# Designing a minibinder against FlgN

The target is the flagellar protein FlgN from Ectobacillus.

Target sequence: MYERFISCMKSIGSTYKEITSVGNQVHMLLIEKKVKDMQPLQMQVMKLLEELQQKEAEIASLLPSGSVEEVMLTSSEREYVEALVAEIRREEQNARQVLKRNQYALQLQISITENIVDCISDMHMEQHHNSQLFVNELL

Starting binder: NKIKKKFEKKLEKLEKKLEKIEKKKKKSGDDDDMPLNHALASVYLRILKAYNQYQLDLYKEIVKERKN

Folding the sequences together gives this model.
């Protein structure tokens, strides 16, 4: 029981690390304006989050009353689990920060693109050389 | 489940808008129609943002349900 609990916790930590890694790749593709290449990575992050839900459900099934303290009653095992929890919290925060950064970056690109459309409509400009190049890079 | 339904509804709306813009671009036959190209790019970015918002919402749900 203890060994399976530890294995599942390590798997959760690894999943958060994977989310961070893929999320960083999404950010790099956005910087390179390769928007169409981003969608497979977004799907991969969604898959990793769904796997994370399953692993969290597995941990819940290993706890008799939903209390982690019931599993770690020895002082040695408690110290090890507390170290794992701390590591998982760091990896969780890393993954969250990457996803938040991607959200902000996407919103900025949306605002830029839509502001250019509004400018074109208001000024009746036929061609916006820099604007056209930027949009073509995104597509 | 509520988060997933909200996302699916938003995605469906955006995909319909994408389809309309693609039809207009095909109908015009002008690949250099700047307003249509910008509208298409905006919808693509909004679809990607909708995916990312769902990821954040799902992440928040997972963390909220965790018991220490």
């Amino acid at each position: 029981m203890y060994e399976r609990f530890i294995s599942c916790m390590k798997s959760i930590g690894s999943t958060y690390k994977e989310i961070t890694s893929v999320g960083n790749q999404v950010h790099m593709l956005l910087i390179e304006k390769k928007v169409k290449d981003m969608q497979p990575l977004q799907m991969q992050v969604m898959k990793l989050l769904e796997e994370l839900q399953q692993k969290e459900a597995e941990i819940a099934s290993l706890l008799p009353s939903g209390s982690v303290e019931e599993v770690m009653l020895t002082s040695s095992e408690r110290e090890y689990v507390e170290a794992l929890v701390a590591e998982i919290r760091r990896e969780e925060q890393n993954a969250r920060q990457v996803l938040k950064r991607n959200q902000y970056a996407l919103q900025l690109q949306i605002s830029i693109t839509e502001n250019i459309v509004d400018c074109i409509s208001d000024m009746h400009m036929e061609q916006h050389h820099n604007s056209q190049l930027f949009v073509n890079e995104l597509l | 489940n509520k988060i997933k339904k909200k996302f699916e509804k938003k995605l469906e709306k955006l995909e319909k808008k994408l389809e309309k813009i693609e039809k207009k671009k095909k109908k015009s036959g002008d690949d250099d129609d700047m307003p249509l190209n910008h509208a298409l790019a905006s919808v693509y970015l909004r679809i990607l943002k909708a995916y990312n918002q769902y990821q954040l919402d799902l992440y928040k749900e997972i963390v909220k349900e965790r018991k220490n």

All structures and effects of edits described here are computed predictions, not measurements.

## Along the binder's second helix

In the S42L and Q55M variant, the binder's predicted hold on the target is far weaker. In the starting design, binder S42 hydrogen-bonds to target E114, and binder Q55 to both the backbone and side chain of target Q42. Hydrophobic replacements cannot keep that pattern, but no reliable pose emerges, and either edit could be responsible. The starting design remains the running best.

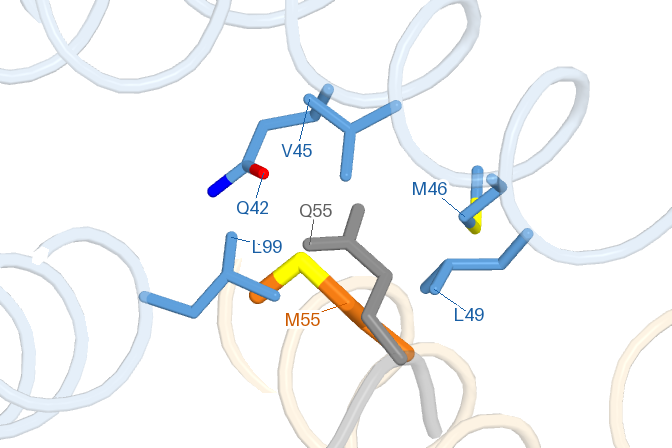
Q55M beside target Q42, V45 and L49, with the old side chain gray, the new one orange and target residues blue. The close-ups each come from a single predicted structure, whose polar contacts are dashed; the description keeps to bonds found in a majority of the models.

The next step, trimming the binder with I62A, greatly weakens predicted binding. Binder I62 nestles against target L49, L52, Q53 and E56, whereas the alanine variant cannot be placed with confidence. A methyl group is probably too small to cover this patch.

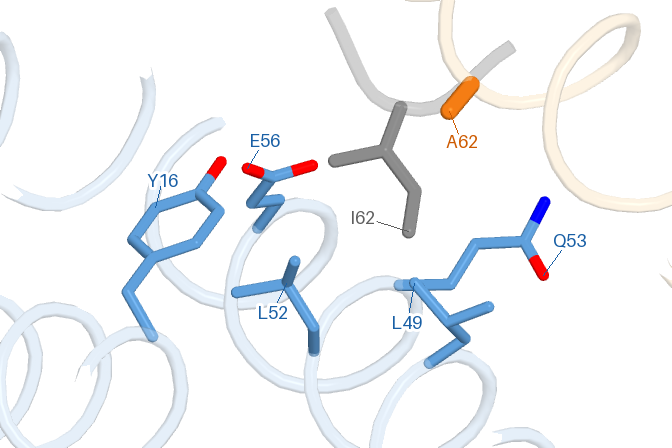
I62A with target L49, L52, Q53 and E56.

When Y51W, L56D, L58Y and R66L are modeled together, the complex is strongly destabilized. Binder Y58 gains a hydrogen bond to target Q53, but W51 loses the one to target Q39. Binder D56 gives up packing against target L99 and K100, and L66 cannot keep the salt bridges to target E56 and E92. The losses seem to outweigh the gain.

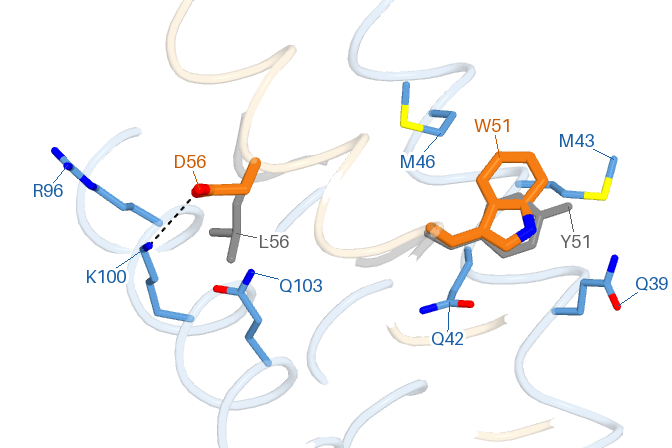
Y51W and L56D with target Q39, M46, K100 and Q103.

## Around target E50 and Q53

Predicted binding after L58R is better than that of the running best. The binder's leucine rests on target L49, while arginine reaches further, forming a salt bridge with target E50 and a hydrogen bond to Q53. A long, positive side chain appears to suit this polar rim, and L58R is carried forward.

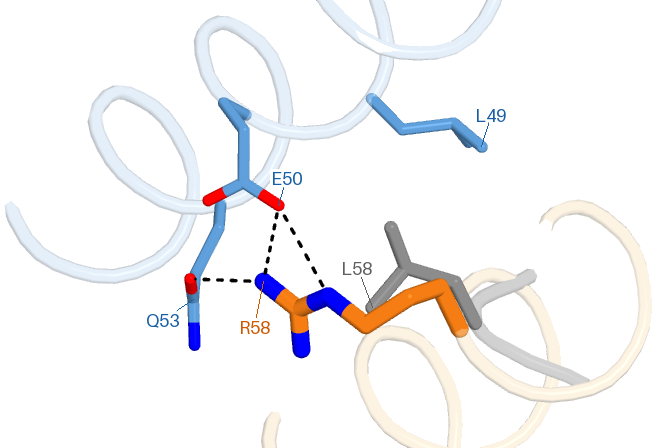
L58R with target L49, E50 and Q53.

The variant combining D32Y, Q55T, I62F and E65D should bind far less tightly than the running best. The binder adopts a different pose, in which T55 lacks the hydrogen bonds to target Q42 and D65 lacks the one to target Q53. Binder F62 lands on target V35, I110 and T113, and Y32 on a patch around target V81. No single edit can be blamed for the rearrangement.

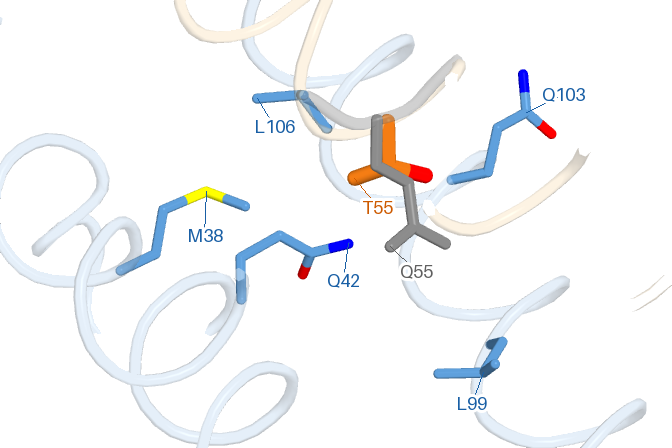
Q55T near target M38, Q42 and L106, with the old binder laid onto the new pose.

With R58N, the binder's computed hold on the target is weaker. The shorter, neutral asparagine only grazes target L49, losing the links to target E50 and Q53. This supports the idea that arginine's reach and charge matter here.

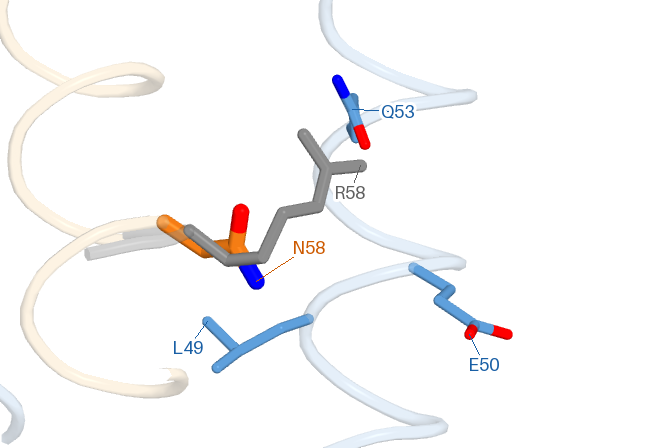
R58N with target L49, E50 and Q53.

Removing charges from the binder with R46Y and E65M sharply weakens predicted binding. In the running best, binder R46 pairs with target E114, and E65 hydrogen-bonds to target Q53. Losing either could hurt, though the variant has no trustworthy pose to inspect.

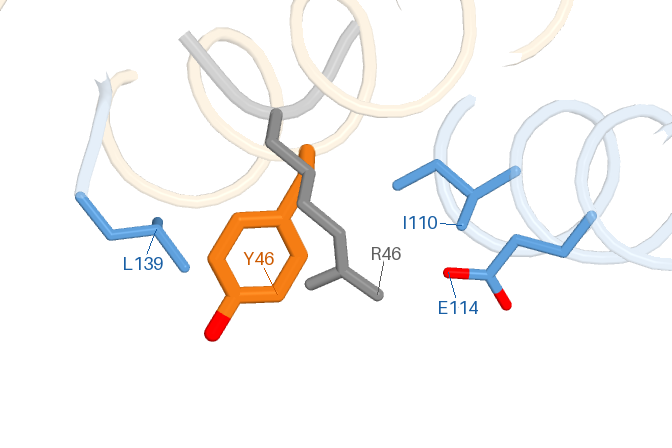
R46Y with target I110, E114 and L139.

## Along the target helix from E92 to I120

When L48V is modeled, the complex is essentially unaffected. Binder V48 loses touch with target V35 but keeps the packing on target M38 and L106, along with a backbone hydrogen bond involving target Q42. The site seems to tolerate a smaller side chain, and the running best stays as it is.

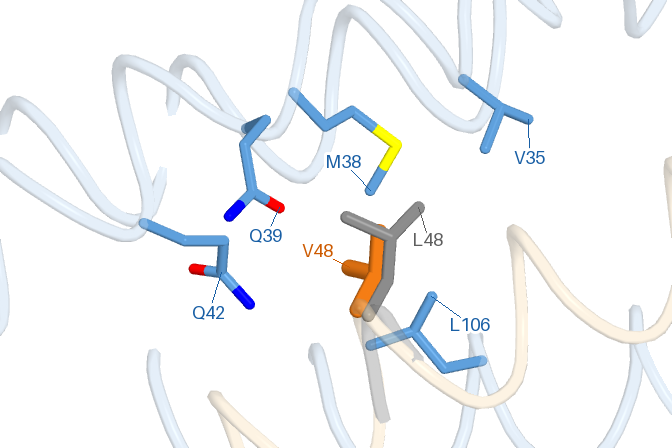
L48V with target V35, M38, Q42 and L106.

After P35F and Y59Q, predicted binding is better than that of the running best. Binder P35 has no stable partner, whereas F35 covers the hydrophobic target residues V117 and I120. Binder Q59 gives up tyrosine's contacts with target Y16 and E92 but adds a hydrogen bond to target R96. The new hydrophobic packing is a plausible cause, although this step cannot separate the edits. Both are kept.

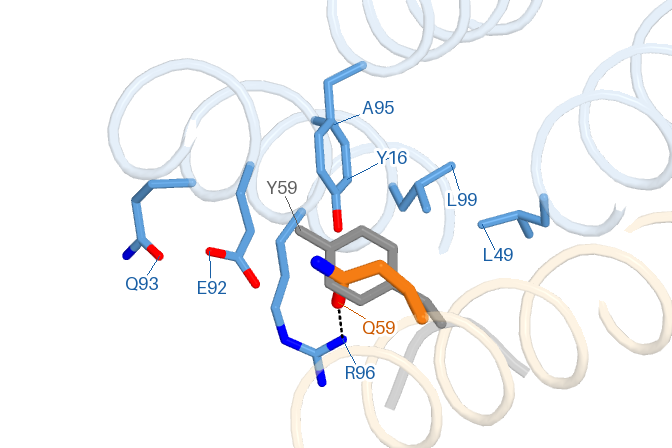
Y59Q with target Y16, L49, E92 and R96.

The R46E variant should bind less tightly than the running best. Binder R46 lies against target I110 and forms a salt bridge with E114, while glutamate finds no lasting contact and the pose changes. Repulsion between the new acid and target E114 is a likely reason.

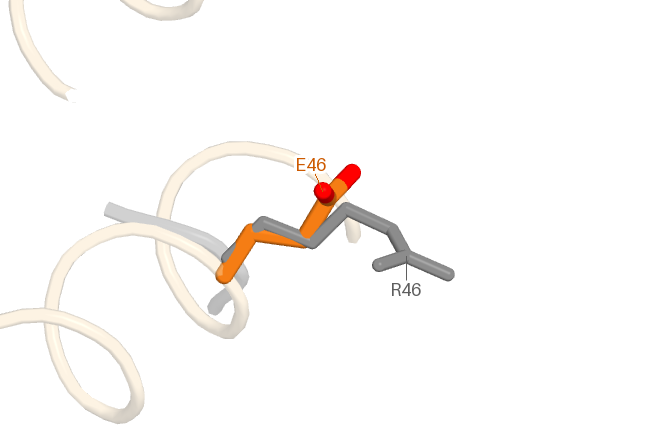
R46E with the old binder laid onto the new pose and no target residue close enough to draw.

In the A41L, L48R, Q55Y and R66I variant, the binder's predicted hold is far weaker. Binder L41 settles against target T113, and R48 retains leucine's partners. However, binder Y55 loses the hydrogen bonds to target Q42, and I66 loses the salt bridges to target E56 and E92. Added packing apparently cannot make up for these polar links.

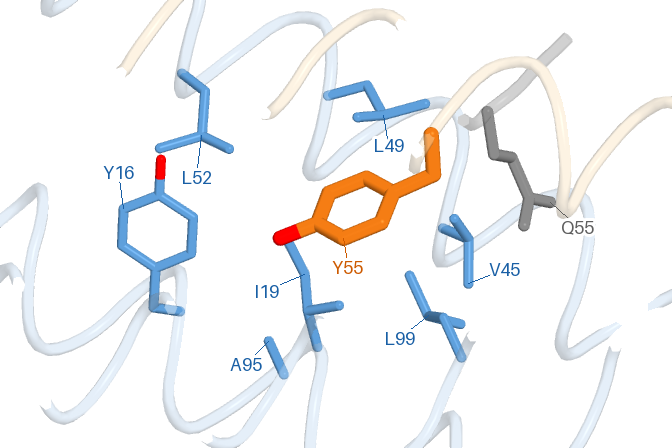
Q55Y with target V45, L49 and L99.

Introducing L45K and K60F into the binder greatly weakens computed binding. Binder L45 sits among target V35, Q109 and I110, while K60 only brushes target R96. Putting a charge in leucine's largely hydrophobic site is the likelier problem, but there is no dependable pose to confirm it.

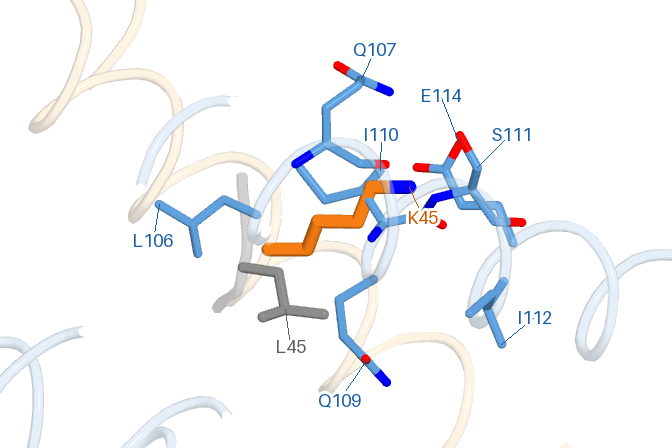
L45K near target L106, Q109 and I110, with the variant laid onto the earlier design's pose.

## Around binder positions 55 and 56

When Y51F and L56R are modeled, the complex is about as stable as before, but the pose differs. Binder residue 51 moves from target Q39, Q42, M43 and M46 to target I110, T113 and E114. Binder R56 keeps none of leucine's contacts around target L99. The tie therefore says little about how these edits suit the original site, and neither is kept.

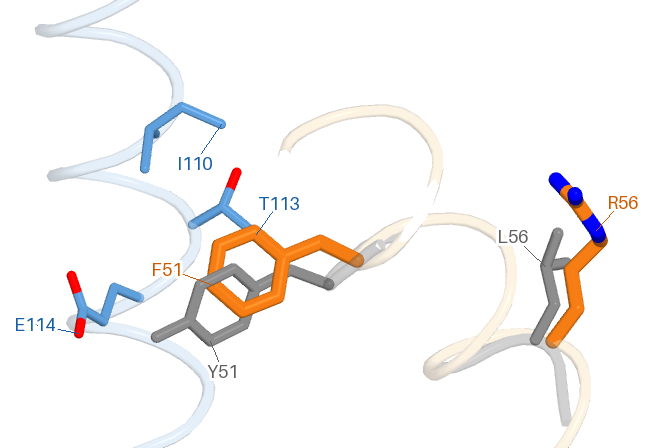
Y51F and L56R with target I110, T113 and E114, the old binder laid onto the new pose.

Predicted binding after Q55F is far worse than that of the running best. The ring keeps contact with target V45 and L49 and adds I19 and L99, yet it cannot hydrogen-bond to target Q42. The backbone hydrogen bond between binder L48 and target Q42 also disappears. As a lone edit, this is the clearest hint that glutamine's amide is worth more here than hydrophobic bulk.

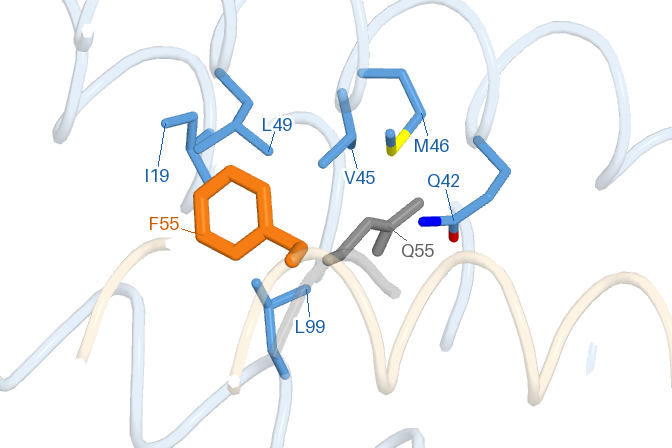
Q55F with target I19, Q42, V45, L49 and L99.

The L56I variant should bind about as well as the running best. Isoleucine preserves the packing against target L99, K100 and Q103, although binder residues 56 and 59 lose their hydrogen bonds with target R96. A similar aliphatic side chain seems sufficient, and L56 stays.

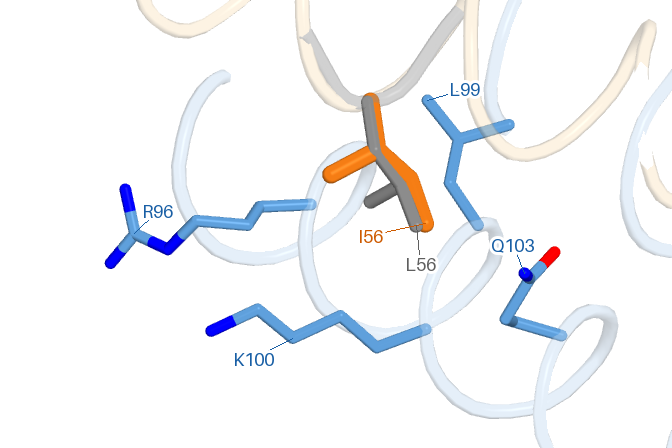
L56I with target R96, L99, K100 and Q103.

With F7S, M34E, Q53V and L56F, the binder's expected hold is far weaker. Binder S7, in the first helix, no longer reaches target M46, while residue 34 still just skims target I120. Binder V53 cannot hydrogen-bond to target Q103, and binder K49, N52 and F56 also lose interactions with it. Disruption around target Q103 may explain much of the drop.

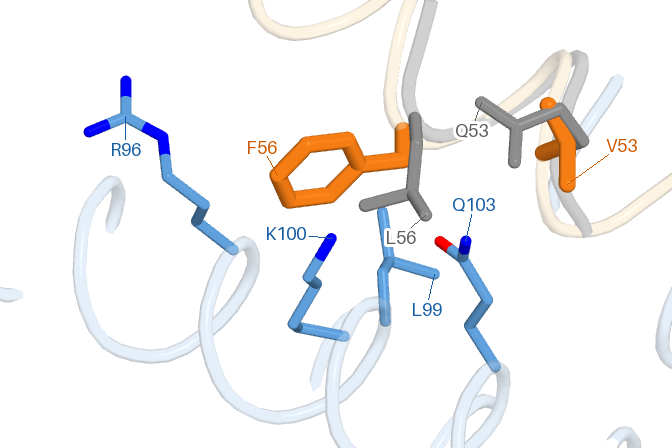
L56F and Q53V with target R96, L99, K100 and Q103.

Pairing F7Y with L56R in the binder leaves predicted binding about as it is. The pose changes again: binder Y7 leaves target M46, and R56 ends up near the like charge of target K36. These contacts do not explain the tie, and the edits are not carried forward.

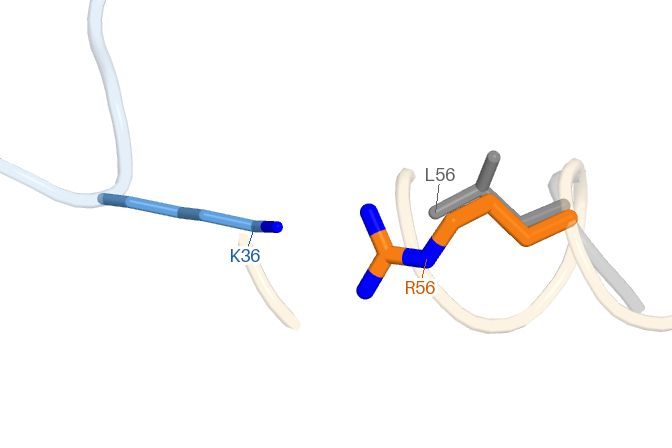
L56R near target K36, with the old binder laid onto the new pose.

## Between target E114 and Q39

When S42Q, L45N, K49Q and R66L are modeled, the complex is strongly destabilized. Binder residues 42, 45 and 49 leave the target stretch from Q103 to E114 for the one from Q42 to L49. Binder L66, without arginine's salt bridges, moves to target H128, Q132 and V135. Removing hydrophobic and charged anchors together probably undoes the original pose.

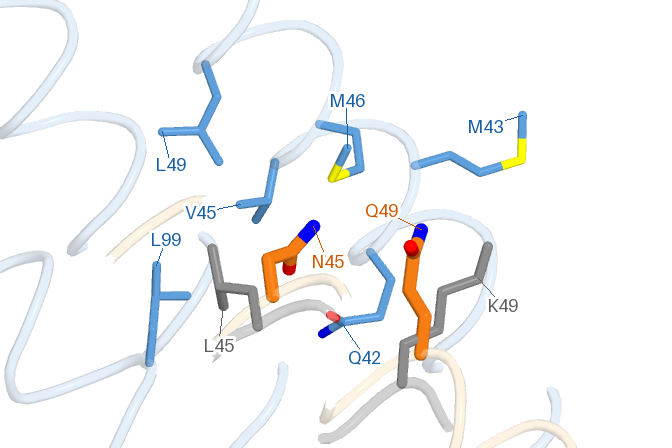
L45N and K49Q near target Q42, V45 and M46, with the old binder laid onto the new pose.

Predicted binding after I21V, L36Y, S42V and L48Q is better than that of the running best. Binder positions 21 and 36, previously without steady partners, now both meet target L138, as does binder K24. Binder V42 trades a hydrogen bond to target E114 for packing on T113 and E114. Binder Q48 still lies against target M38 and L106 and adds a hydrogen bond to target Q39. Enclosing the target's C-terminal end and adding this polar link may both help, though neither is tested alone. All of these edits are kept.

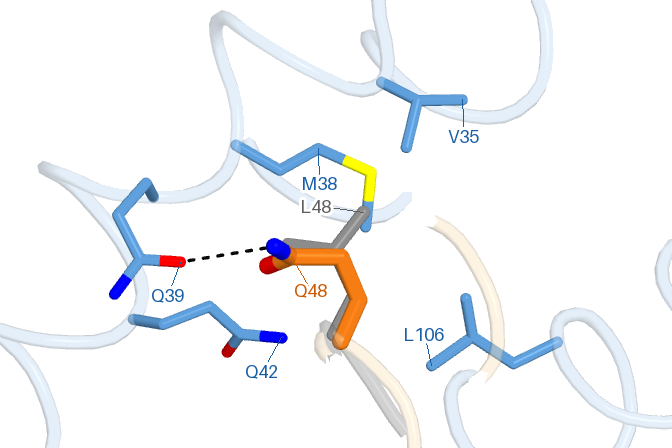
L48Q with target M38, Q39, Q42 and L106.

## The whole interface

The best design carries I21V, P35F, L36Y, S42V, L48Q, L58R and Y59Q. It is predicted to bind far better than the starting design, with a confidently modeled interface.

Final binder: NKIKKKFEKKLEKLEKKLEKVEKKKKKSGDDDDMFYNHALAVVYLRIQKAYNQYQLDRQKEIVKERKN

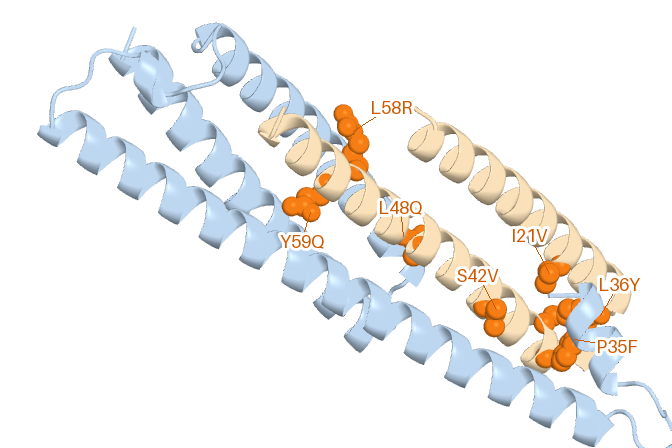
The final complex, with the target pale blue, the binder pale orange and side chains that differ from the start as orange spheres.

The predictions favor a binder whose second helix mixes hydrophobic packing with well-placed polar groups. Single edits make the firmest case: glutamine at 55 for target Q42, a sizable hydrophobic residue such as isoleucine at 62 for target L49 and L52, and arginines at 46 and 58 for target E114 and E50.

Combined edits suggest keeping binder L45 against target I110, Q53 beside target Q103, and R66 near target E56 and E92. They also favor aromatic residues at binder positions 35 and 36, facing the target's C-terminal region, alongside valines at 21 and 42 and glutamine at 59. Binder position 48 accepts leucine, valine or, in combination, glutamine, while 56 holds the pose with leucine or isoleucine.

The predictions argue against an aromatic ring at binder position 55, shrinking 62 to alanine, reversing the charge at 46, or putting a short neutral residue at 58. Less certainly, they also disfavor a polar or charged side chain at 45 and a hydrophobic one at 66.